# Side-chain swaps in a nanobody against S-ribosylhomocysteine lyase

The target was S-ribosylhomocysteine lyase from Actinomycetes: MPDIDHRVMVPPFLRVAEQRTAVSGAVVYQWDFRIAQPNVSVLSLPVIHSLEHFLGSWLRLRNEFVVTVAPMGCQTGFYITAIDIGCFDEMAELVAGVLVDVIKASAVPLADPTACGQADCHSLVGAQRVAEWLLARRAEWKLTTLEVESFGCP

The starting nanobody, numbered sequentially rather than by an antibody scheme, was: QVQLQESGGGLVQAGGSLRLSCTASGRTSSLSLMGWFRQAPGKDREFVAAILLINGTTDNAGSVKGRFTISRDNAKNTVYLQMNSLKPEDTAVYYCAAADPERIEFYDEYDYWGQGTQVTVSS

This is the structural model for those sequences.
Amino acid sequence: MPDIDHRVMVPPFLRVAEQRTAVSGAVVYQWDFRIAQPNVSVLSLPVIHSLEHFLGSWLRLRNEFVVTVAPMGCQTGFYITAIDIGCFDEMAELVAGVLVDVIKASAVPLADPTACGQADCHSLVGAQRVAEWLLARRAEWKLTTLEVESFGCP
Amino acid sequence: QVQLQESGGGLVQAGGSLRLSCTASGRTSSLSLMGWFRQAPGKDREFVAAILLINGTTDNAGSVKGRFTISRDNAKNTVYLQMNSLKPEDTAVYYCAAADPERIEFYDEYDYWGQGTQVTVSS
């Protein structure tokens, strides 16, 4: 199944990009949390790295069935992998809650050489500025293009 | 729409201190980030320090950590750069810069710039 044409994406948004159902009946969801406009802008390395630490650590604290948060190689957003978290409203509330805490944070979590491969490559100020921007646009997260909303859970 | 005015530059002996000020006027309520850059003769403009206006979080370039401190007075739309233990290599024109939260294309880009104030550190 073809993916959405990245040229018509309208960040910020949060959408299910893929899902797989295990033999057990559990469903693995890959969420696309898109922040920067594809082919136009990027989150700089220190900024995306710090956001990865915040999202990776703090989404899992809020819900243990969030498995991983991975920055996209193109630096425009994150993939969030989760088990049985397939509803837009539920994932959006988890993400928004973490972003509120990012703005309150005094440090990037695990930003030291024992826990991080590039401990000097972080920007707390940059991560907080992006969090502020995302929260101000919370109502836009369900629209991946001008005409397509993220799938809601019954 | 936003104007930035620096002050406080001057001549100082090595080891001395200066405090720069930058006052923002115009549509300042939309600003998200303010900071300082510097440019020495024949060199590119370089980042010095920034402060996020929503929460007061600061960042400093490695070359000035422990010596320079950025701070703010939101009641007067003013940011300060306290420069201690000055060295001759700190000699430069210092520029105030500010960013609008609506400008997201590059998260560390600044939209408004002051005219600069000269700092000269003699040995």

Every structure and binding outcome described here was predicted by computer rather than measured.

Mutant 1. The T57H and T58D swaps in the binder's CDR2 were predicted to compromise affinity severely. T57 had rested against target L124, V125 and Q128 and hydrogen-bonded to Q128, while T58 only grazed target V125. The mutant could not be placed reliably on the target. A histidine ring may have been too bulky for threonine's niche, though the new charge at 58 could also have mattered. The starting nanobody remained the working design.

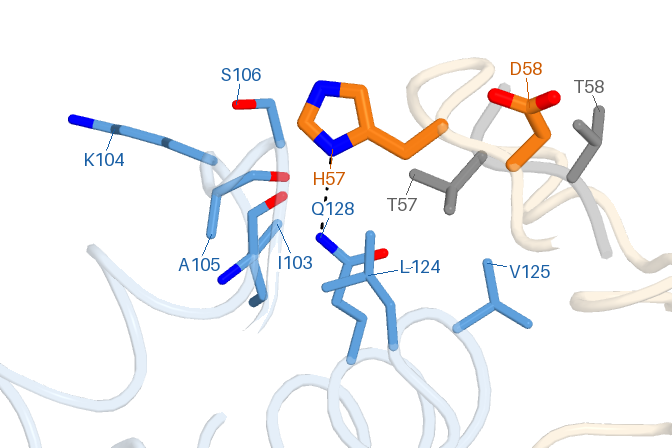
The T57H and T58D swaps near target L124, V125 and Q128, with old side chains in gray, new ones in orange and target residues in blue. The close-ups each come from a single predicted structure, whose polar contacts are dashed; a bond that most other predictions lack is treated as absent in the text.

Mutant 2. Under L52V in CDR2 and Y107V in CDR3, the modelled interface became far weaker, with no dependable binding position. Binder L52 had lain against target Q128 and R129, and binder Y107 had met target L43 while making a backbone hydrogen bond to R129. Valine is shorter than either residue and may have failed to reach the target, but the two effects could not be separated.

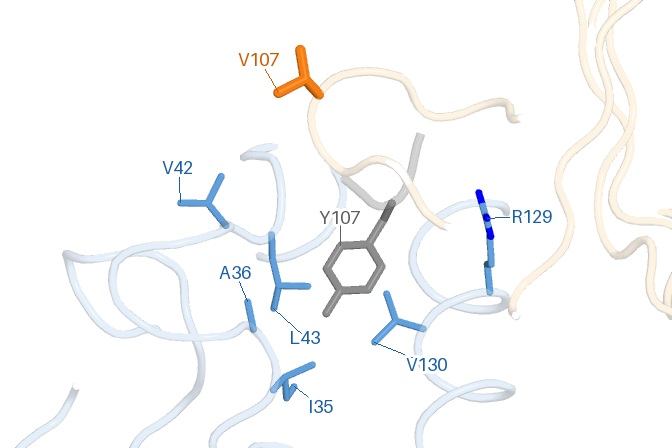
Y107V near target V42, L43 and R129, with the mutant laid onto the earlier design's pose.

Mutant 3. The binder bearing N55G in CDR2 and P101L in CDR3 was predicted to engage the target far less tightly than the working design did. N55 had formed hydrogen bonds to target Q128 and the backbone of target I103, whereas P101 merely brushed target W133 and R137. No trustworthy complex emerged. Glycine has no amide side chain to make those bonds, a plausible cause that this pair did not isolate.

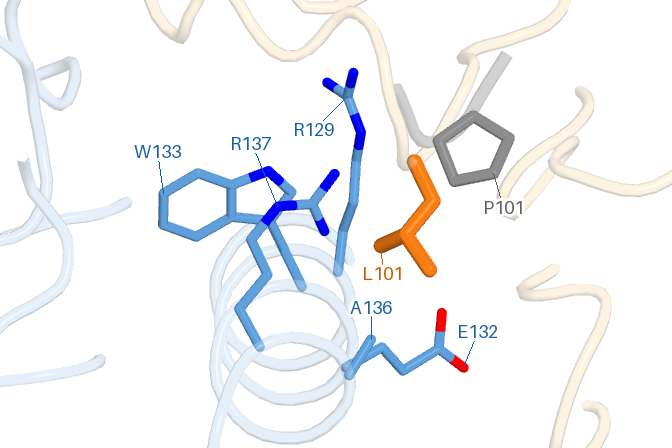
P101L beside target E132, W133 and R137.

Mutant 4. With L33Y in CDR1 and R103Q in CDR3, the computed affinity fell sharply. Binder L33 had packed against target R129, which binder R103 touched only lightly. The mutant's placement was too uncertain to read new contacts. An arginine's long carbon stem offers a good surface for an aliphatic side chain, and the larger tyrosine may have crowded it.

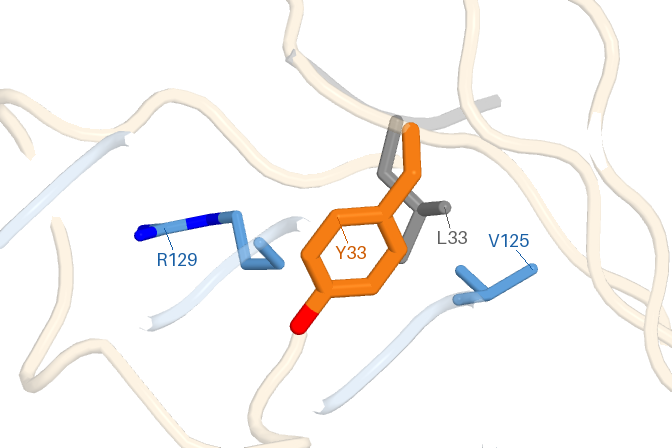
L33Y beside target V125 and R129.

Mutant 5. The complex carrying T57S in CDR2 and P101M in CDR3 was predicted to hold together more tightly than that of the working design. S57 kept the hydrogen bond to target Q128 while giving up threonine's packing. M101 reached target E132, where proline had only skimmed W133 and R137. Elsewhere, binder E102 lost its salt bridge to target R137. A compact hydrogen-bonding residue and a long, flexible one apparently outweighed those losses together. Both swaps entered the working design.

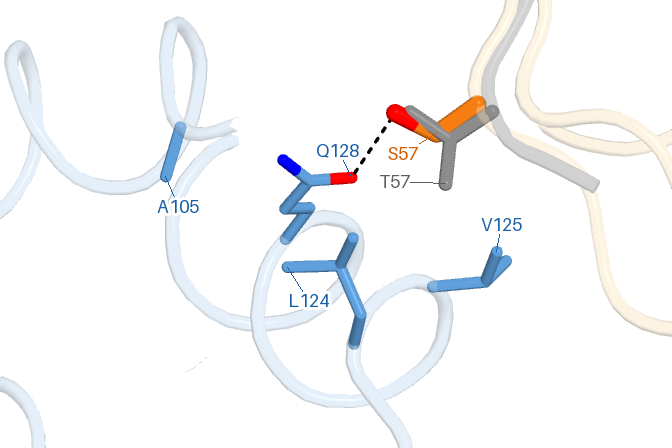
T57S beside target L124, V125 and Q128.

Mutant 6. D59Y in CDR2 and F106S in CDR3, when placed in the working design, shifted predicted binding very unfavorably. D59 had sat against target V125, and F106 had made only glancing contact with target V40. No reliable arrangement was found for the mutant. Tyrosine may have been too large for the space beside V125, although removing the ring at 106 could also have disturbed the binder's loop.

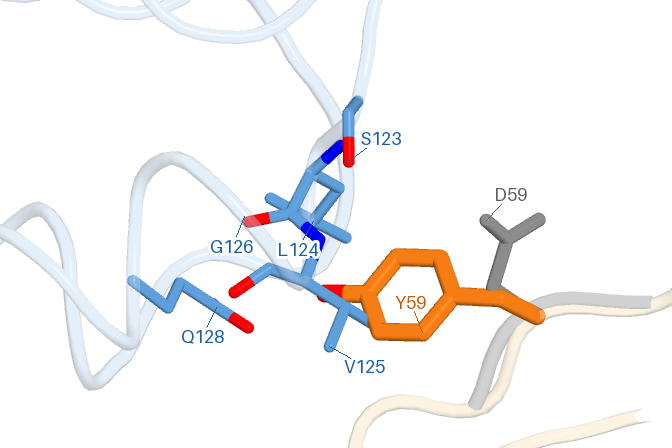
D59Y near target S123, L124 and V125, with the mutant laid onto the earlier design's pose.

Mutant 7. The T58L swap in CDR2 and E102V in CDR3 left predicted affinity about the same. Leucine grazed target V125 just as threonine had, and binder position 102 traded a faint contact with target W133 for one with R137. Both positions seemed peripheral in this design, offering hydrophobic side chains little to cover. Neither swap was kept.

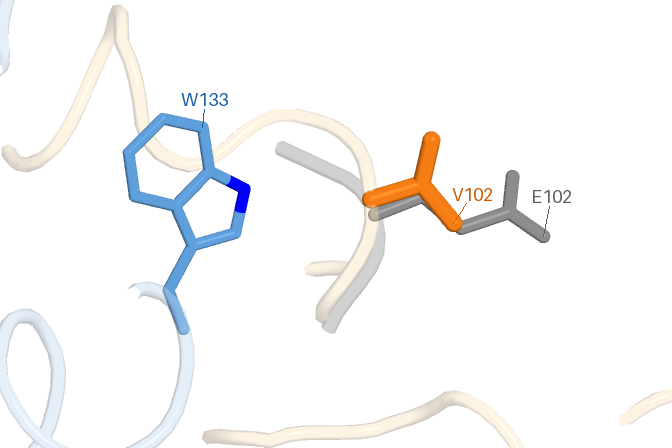
E102V beside target W133.

Mutant 8. Under S57N in CDR2 and D100Y in CDR3, the computed interface became weaker. N57 still hydrogen-bonded to target Q128, and Y100 preserved the backbone hydrogen bond to target R129. Both side chains had grown, but the unchanged contacts did not explain the decline.

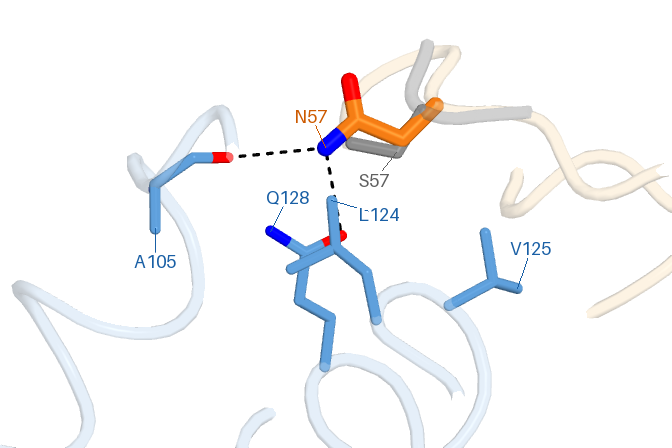
S57N beside target L124, V125 and Q128.

Mutant 9. The binder bearing A99W and F106Q, both in CDR3, was expected to engage the target less tightly than the working design did. W99 packed against target R129, which alanine had hardly reached, and the light contact at binder position 106 moved from target V40 to S41 and V42. The added packing brought no net benefit, perhaps because fitting in tryptophan or losing phenylalanine unsettled the loop.

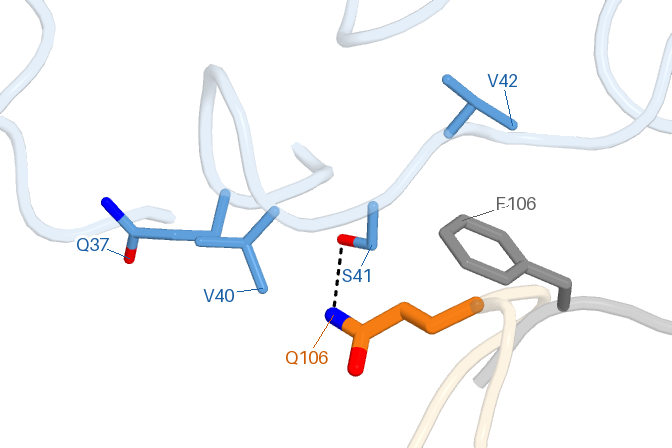
F106Q beside target V40, S41 and V42.

Mutant 10. With M101V and R103W in CDR3, the predicted affinity fell. V101 still lay against target E132, but W103 lacked the backbone hydrogen bond to target R129 that binder R103 made in the working design. New hydrogen bonds, from binder D59 to target S123 and a backbone one from binder E102 to target R137, did not compensate. Since backbone bonds depend on loop position, the swaps may have shifted CDR3.

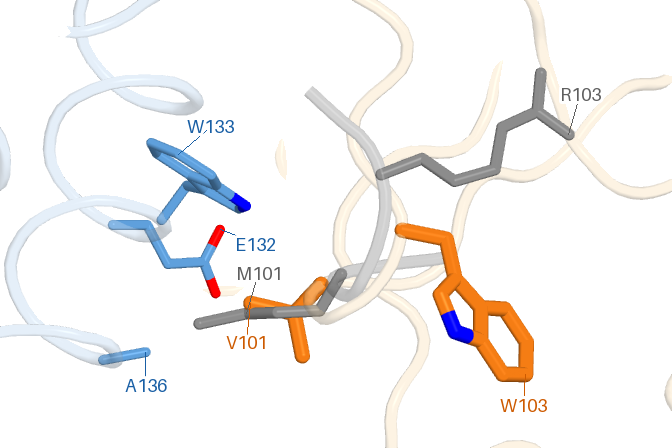
M101V and R103W near target E132, W133 and A136.

Mutant 11. The complex carrying N55H in CDR2 and E102D in CDR3 was modelled as far looser than that of the working design. H55 leaned on target I103 but lost asparagine's hydrogen bonds to that residue's backbone and to Q128, while D102 stayed marginal. Binder I54 and M101 both lost their packing against target E132, although binder L52 and D59 gained contacts with target V125 and L124, respectively. Histidine is polar too, but its ring probably could not reproduce the amide's geometry.

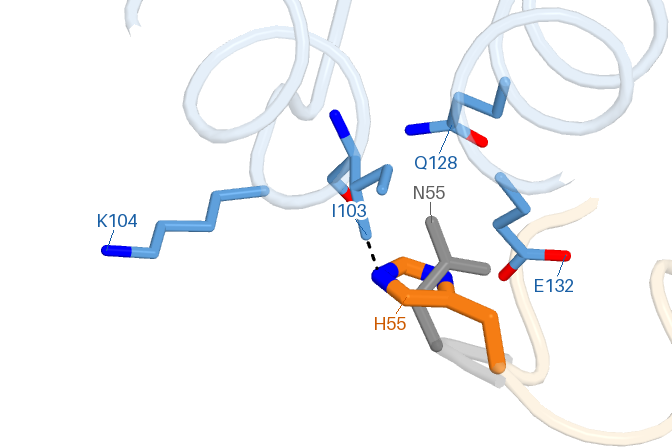
N55H among target I103, Q128 and E132.

Mutant 12. Placed in the working design, S32H in CDR1 and D59K in CDR2 shifted computed binding much for the worse. S32 had lightly touched target R129 and E132, and D59 had packed against target V125. The mutant found no convincing position on the target. As in mutant 6, a larger residue had replaced D59, suggesting that the short aspartate suited this spot, though a second swap clouded both cases.

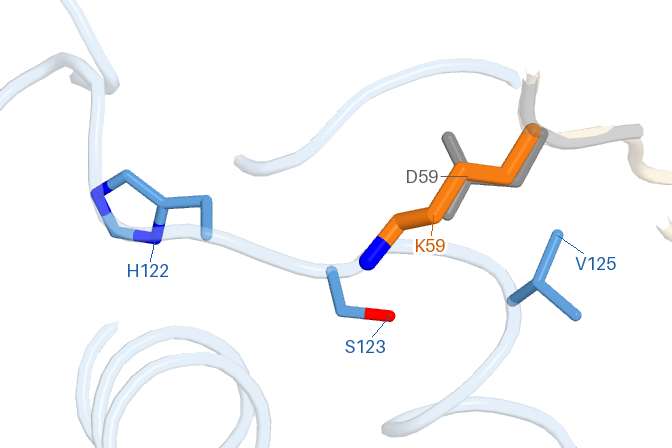
D59K near target H122, S123 and V125, with the mutant laid onto the earlier design's pose.

Mutant 13. The F106G and Y107E swaps in CDR3 roughly spared predicted affinity. In the working design, these rings only brushed target V40 and S44, respectively. Afterward, G106 grazed target S41 and E107 had no lasting partner. Binder E102 gained a backbone hydrogen bond to target W133, while binder M101 lost its packing against target E132. Neither ring appeared essential in this setting, and the working design stayed unchanged.

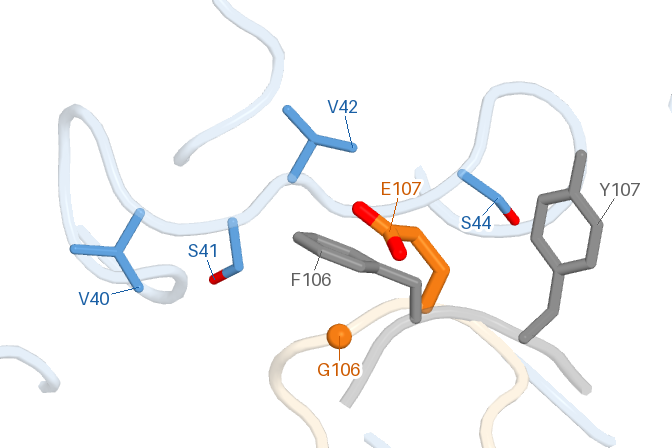
F106G and Y107E near target V40, S41, V42 and S44.

Mutant 14. Under L33R in CDR1 and F106M in CDR3, the interface was predicted to become far weaker. R33 still packed against target R129 but brought its own positive charge close to that residue's. M106 remained peripheral, near target S41. Binder S32 and D59 gained contacts with target R129 and S123, respectively, and binder M101 slipped off target E132. Repulsion between the arginines was the likeliest cause, given that position 106 had tolerated glycine in mutant 13.

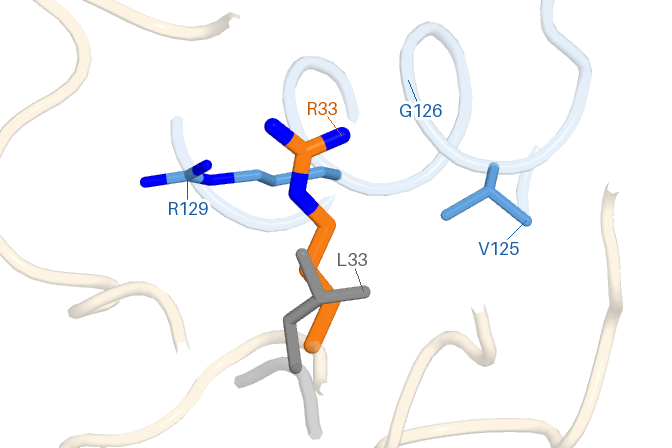
L33R beside target V125, G126 and R129.

Mutant 15. The binder bearing N55G in CDR2 and D100E in CDR3 was computed to engage the target much less tightly than the working design did. E100 retained the backbone hydrogen bond to target R129, but G55 lost all stable contact. Binder L52, S57 and D59 gained contacts along target S123 to V125, while binder I54 and M101 lost their packing against target E132. The resemblance to mutant 11 suggested that N55's hydrogen bonds helped to seat the whole binder.

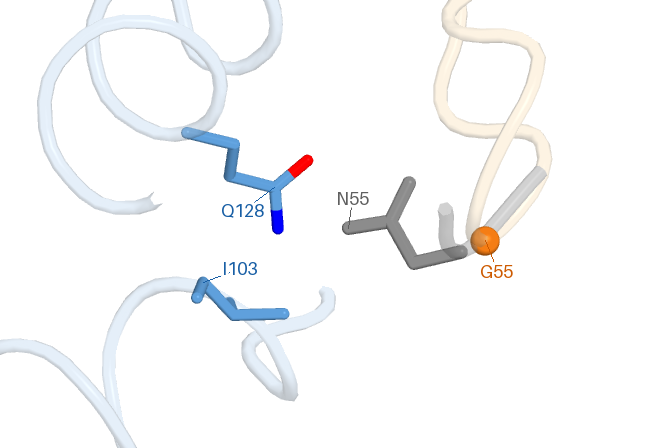
N55G beside target I103 and Q128.

Mutant 16. With L33V in CDR1 and E105D in CDR3, the predicted affinity rose. V33 kept the packing against target R129, and D105 lightly touched target S41 and V42, where glutamate had had no stable contact. Binder L52 now met target V125, and binder D59 both packed against and hydrogen-bonded to target S123, although binder M101 lost its hold on target E132. The shorter side chains may have let CDR2 settle closer, but neither could be credited alone. Both swaps were carried forward.

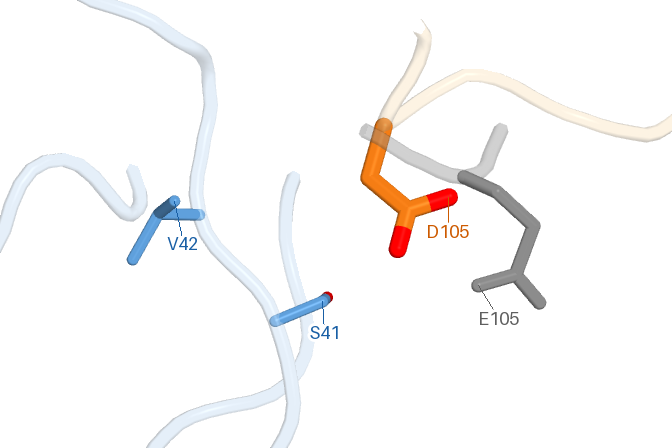
E105D beside target S41 and V42.

Mutant 17. The complex carrying I54S in CDR2 and I104R in CDR3 was predicted to be tighter than that of the working design. S54 replaced packing against target E132 with a hydrogen bond, a natural pairing of hydroxyl and carboxylate. R104 gave up isoleucine's packing against target I35, V130 and W133 and only skimmed V10, W133 and R137. Binder V33 gained packing against target V125, as did binder L52 and M101 against target E132. Hydrogen bonds from binder S32 and R103 to target R129, and from binder E102 to target W133, disappeared. The benefit may therefore have come from a broader rearrangement. Both swaps were kept.

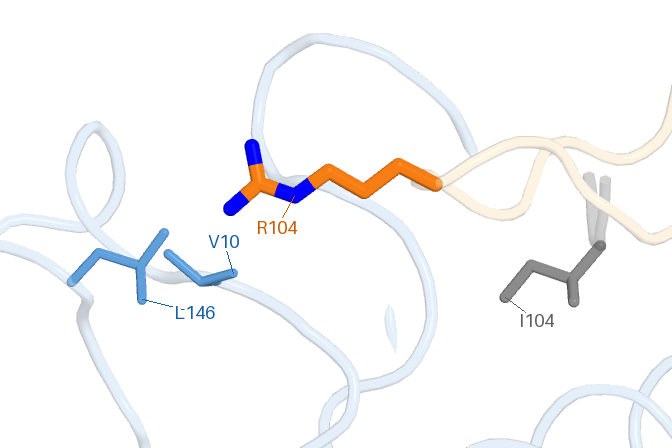
I104R near target V10 and L146, with the old binder laid onto the new pose.

The best design overall combined L33V, I54S, T57S, P101M, I104R and E105D. It had a confidently modelled interface and was predicted to bind far better than the starting nanobody.

Its sequence was: QVQLQESGGGLVQAGGSLRLSCTASGRTSSLSVMGWFRQAPGKDREFVAAILLSNGSTDNAGSVKGRFTISRDNAKNTVYLQMNSLKPEDTAVYYCAAADMERRDFYDEYDYWGQGTQVTVSS

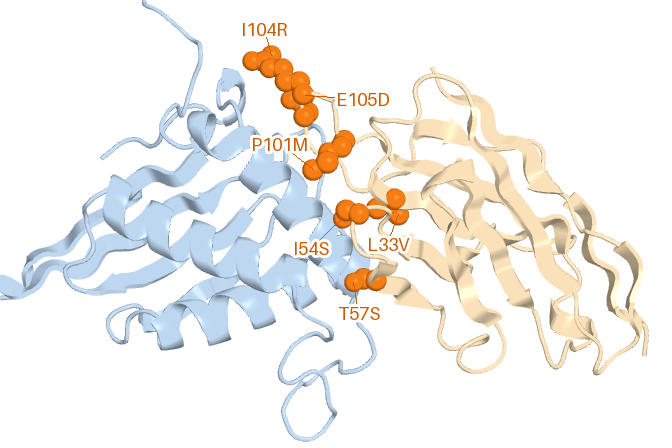
The whole final complex, with the target in pale blue, the binder in pale orange and the side chains that differ from the start as orange spheres.

The predictions favored a binder that covered the target helix running from L124 to R137, with compact polar side chains in CDR2. Binder N55 hydrogen-bonded to target Q128 and the I103 backbone, and every mutant lacking it fared far worse. Serines at binder positions 54 and 57 bonded to target E132 and Q128, respectively, while binder D59 bonded to target S123 and the backbone of L124 and V125. Modest aliphatic residues supplied the packing: binder V33 against target V125 and R129, binder L52 across target V125, Q128, R129 and E132, and binder A99 against target R129.

In CDR3, the favored design laid a flexible methionine at 101 against target E132 and used backbone hydrogen bonds from binder M101, R103 and Y107 to hold the helix at R129, W133 and R137. Binder F106 ended up against target L43, R129, V130 and W133, although it had seemed dispensable earlier, and binder D108, which was never swapped, met target S44 and V47.

Because the swaps came in pairs, the preferences at single positions remained inferences. With that caution, the predictions favored keeping N55, D59 and L52, and avoiding positive charge or an aromatic ring at binder position 33, side chains larger than threonine at 57, and bulky aromatics at 99, 100 and 103.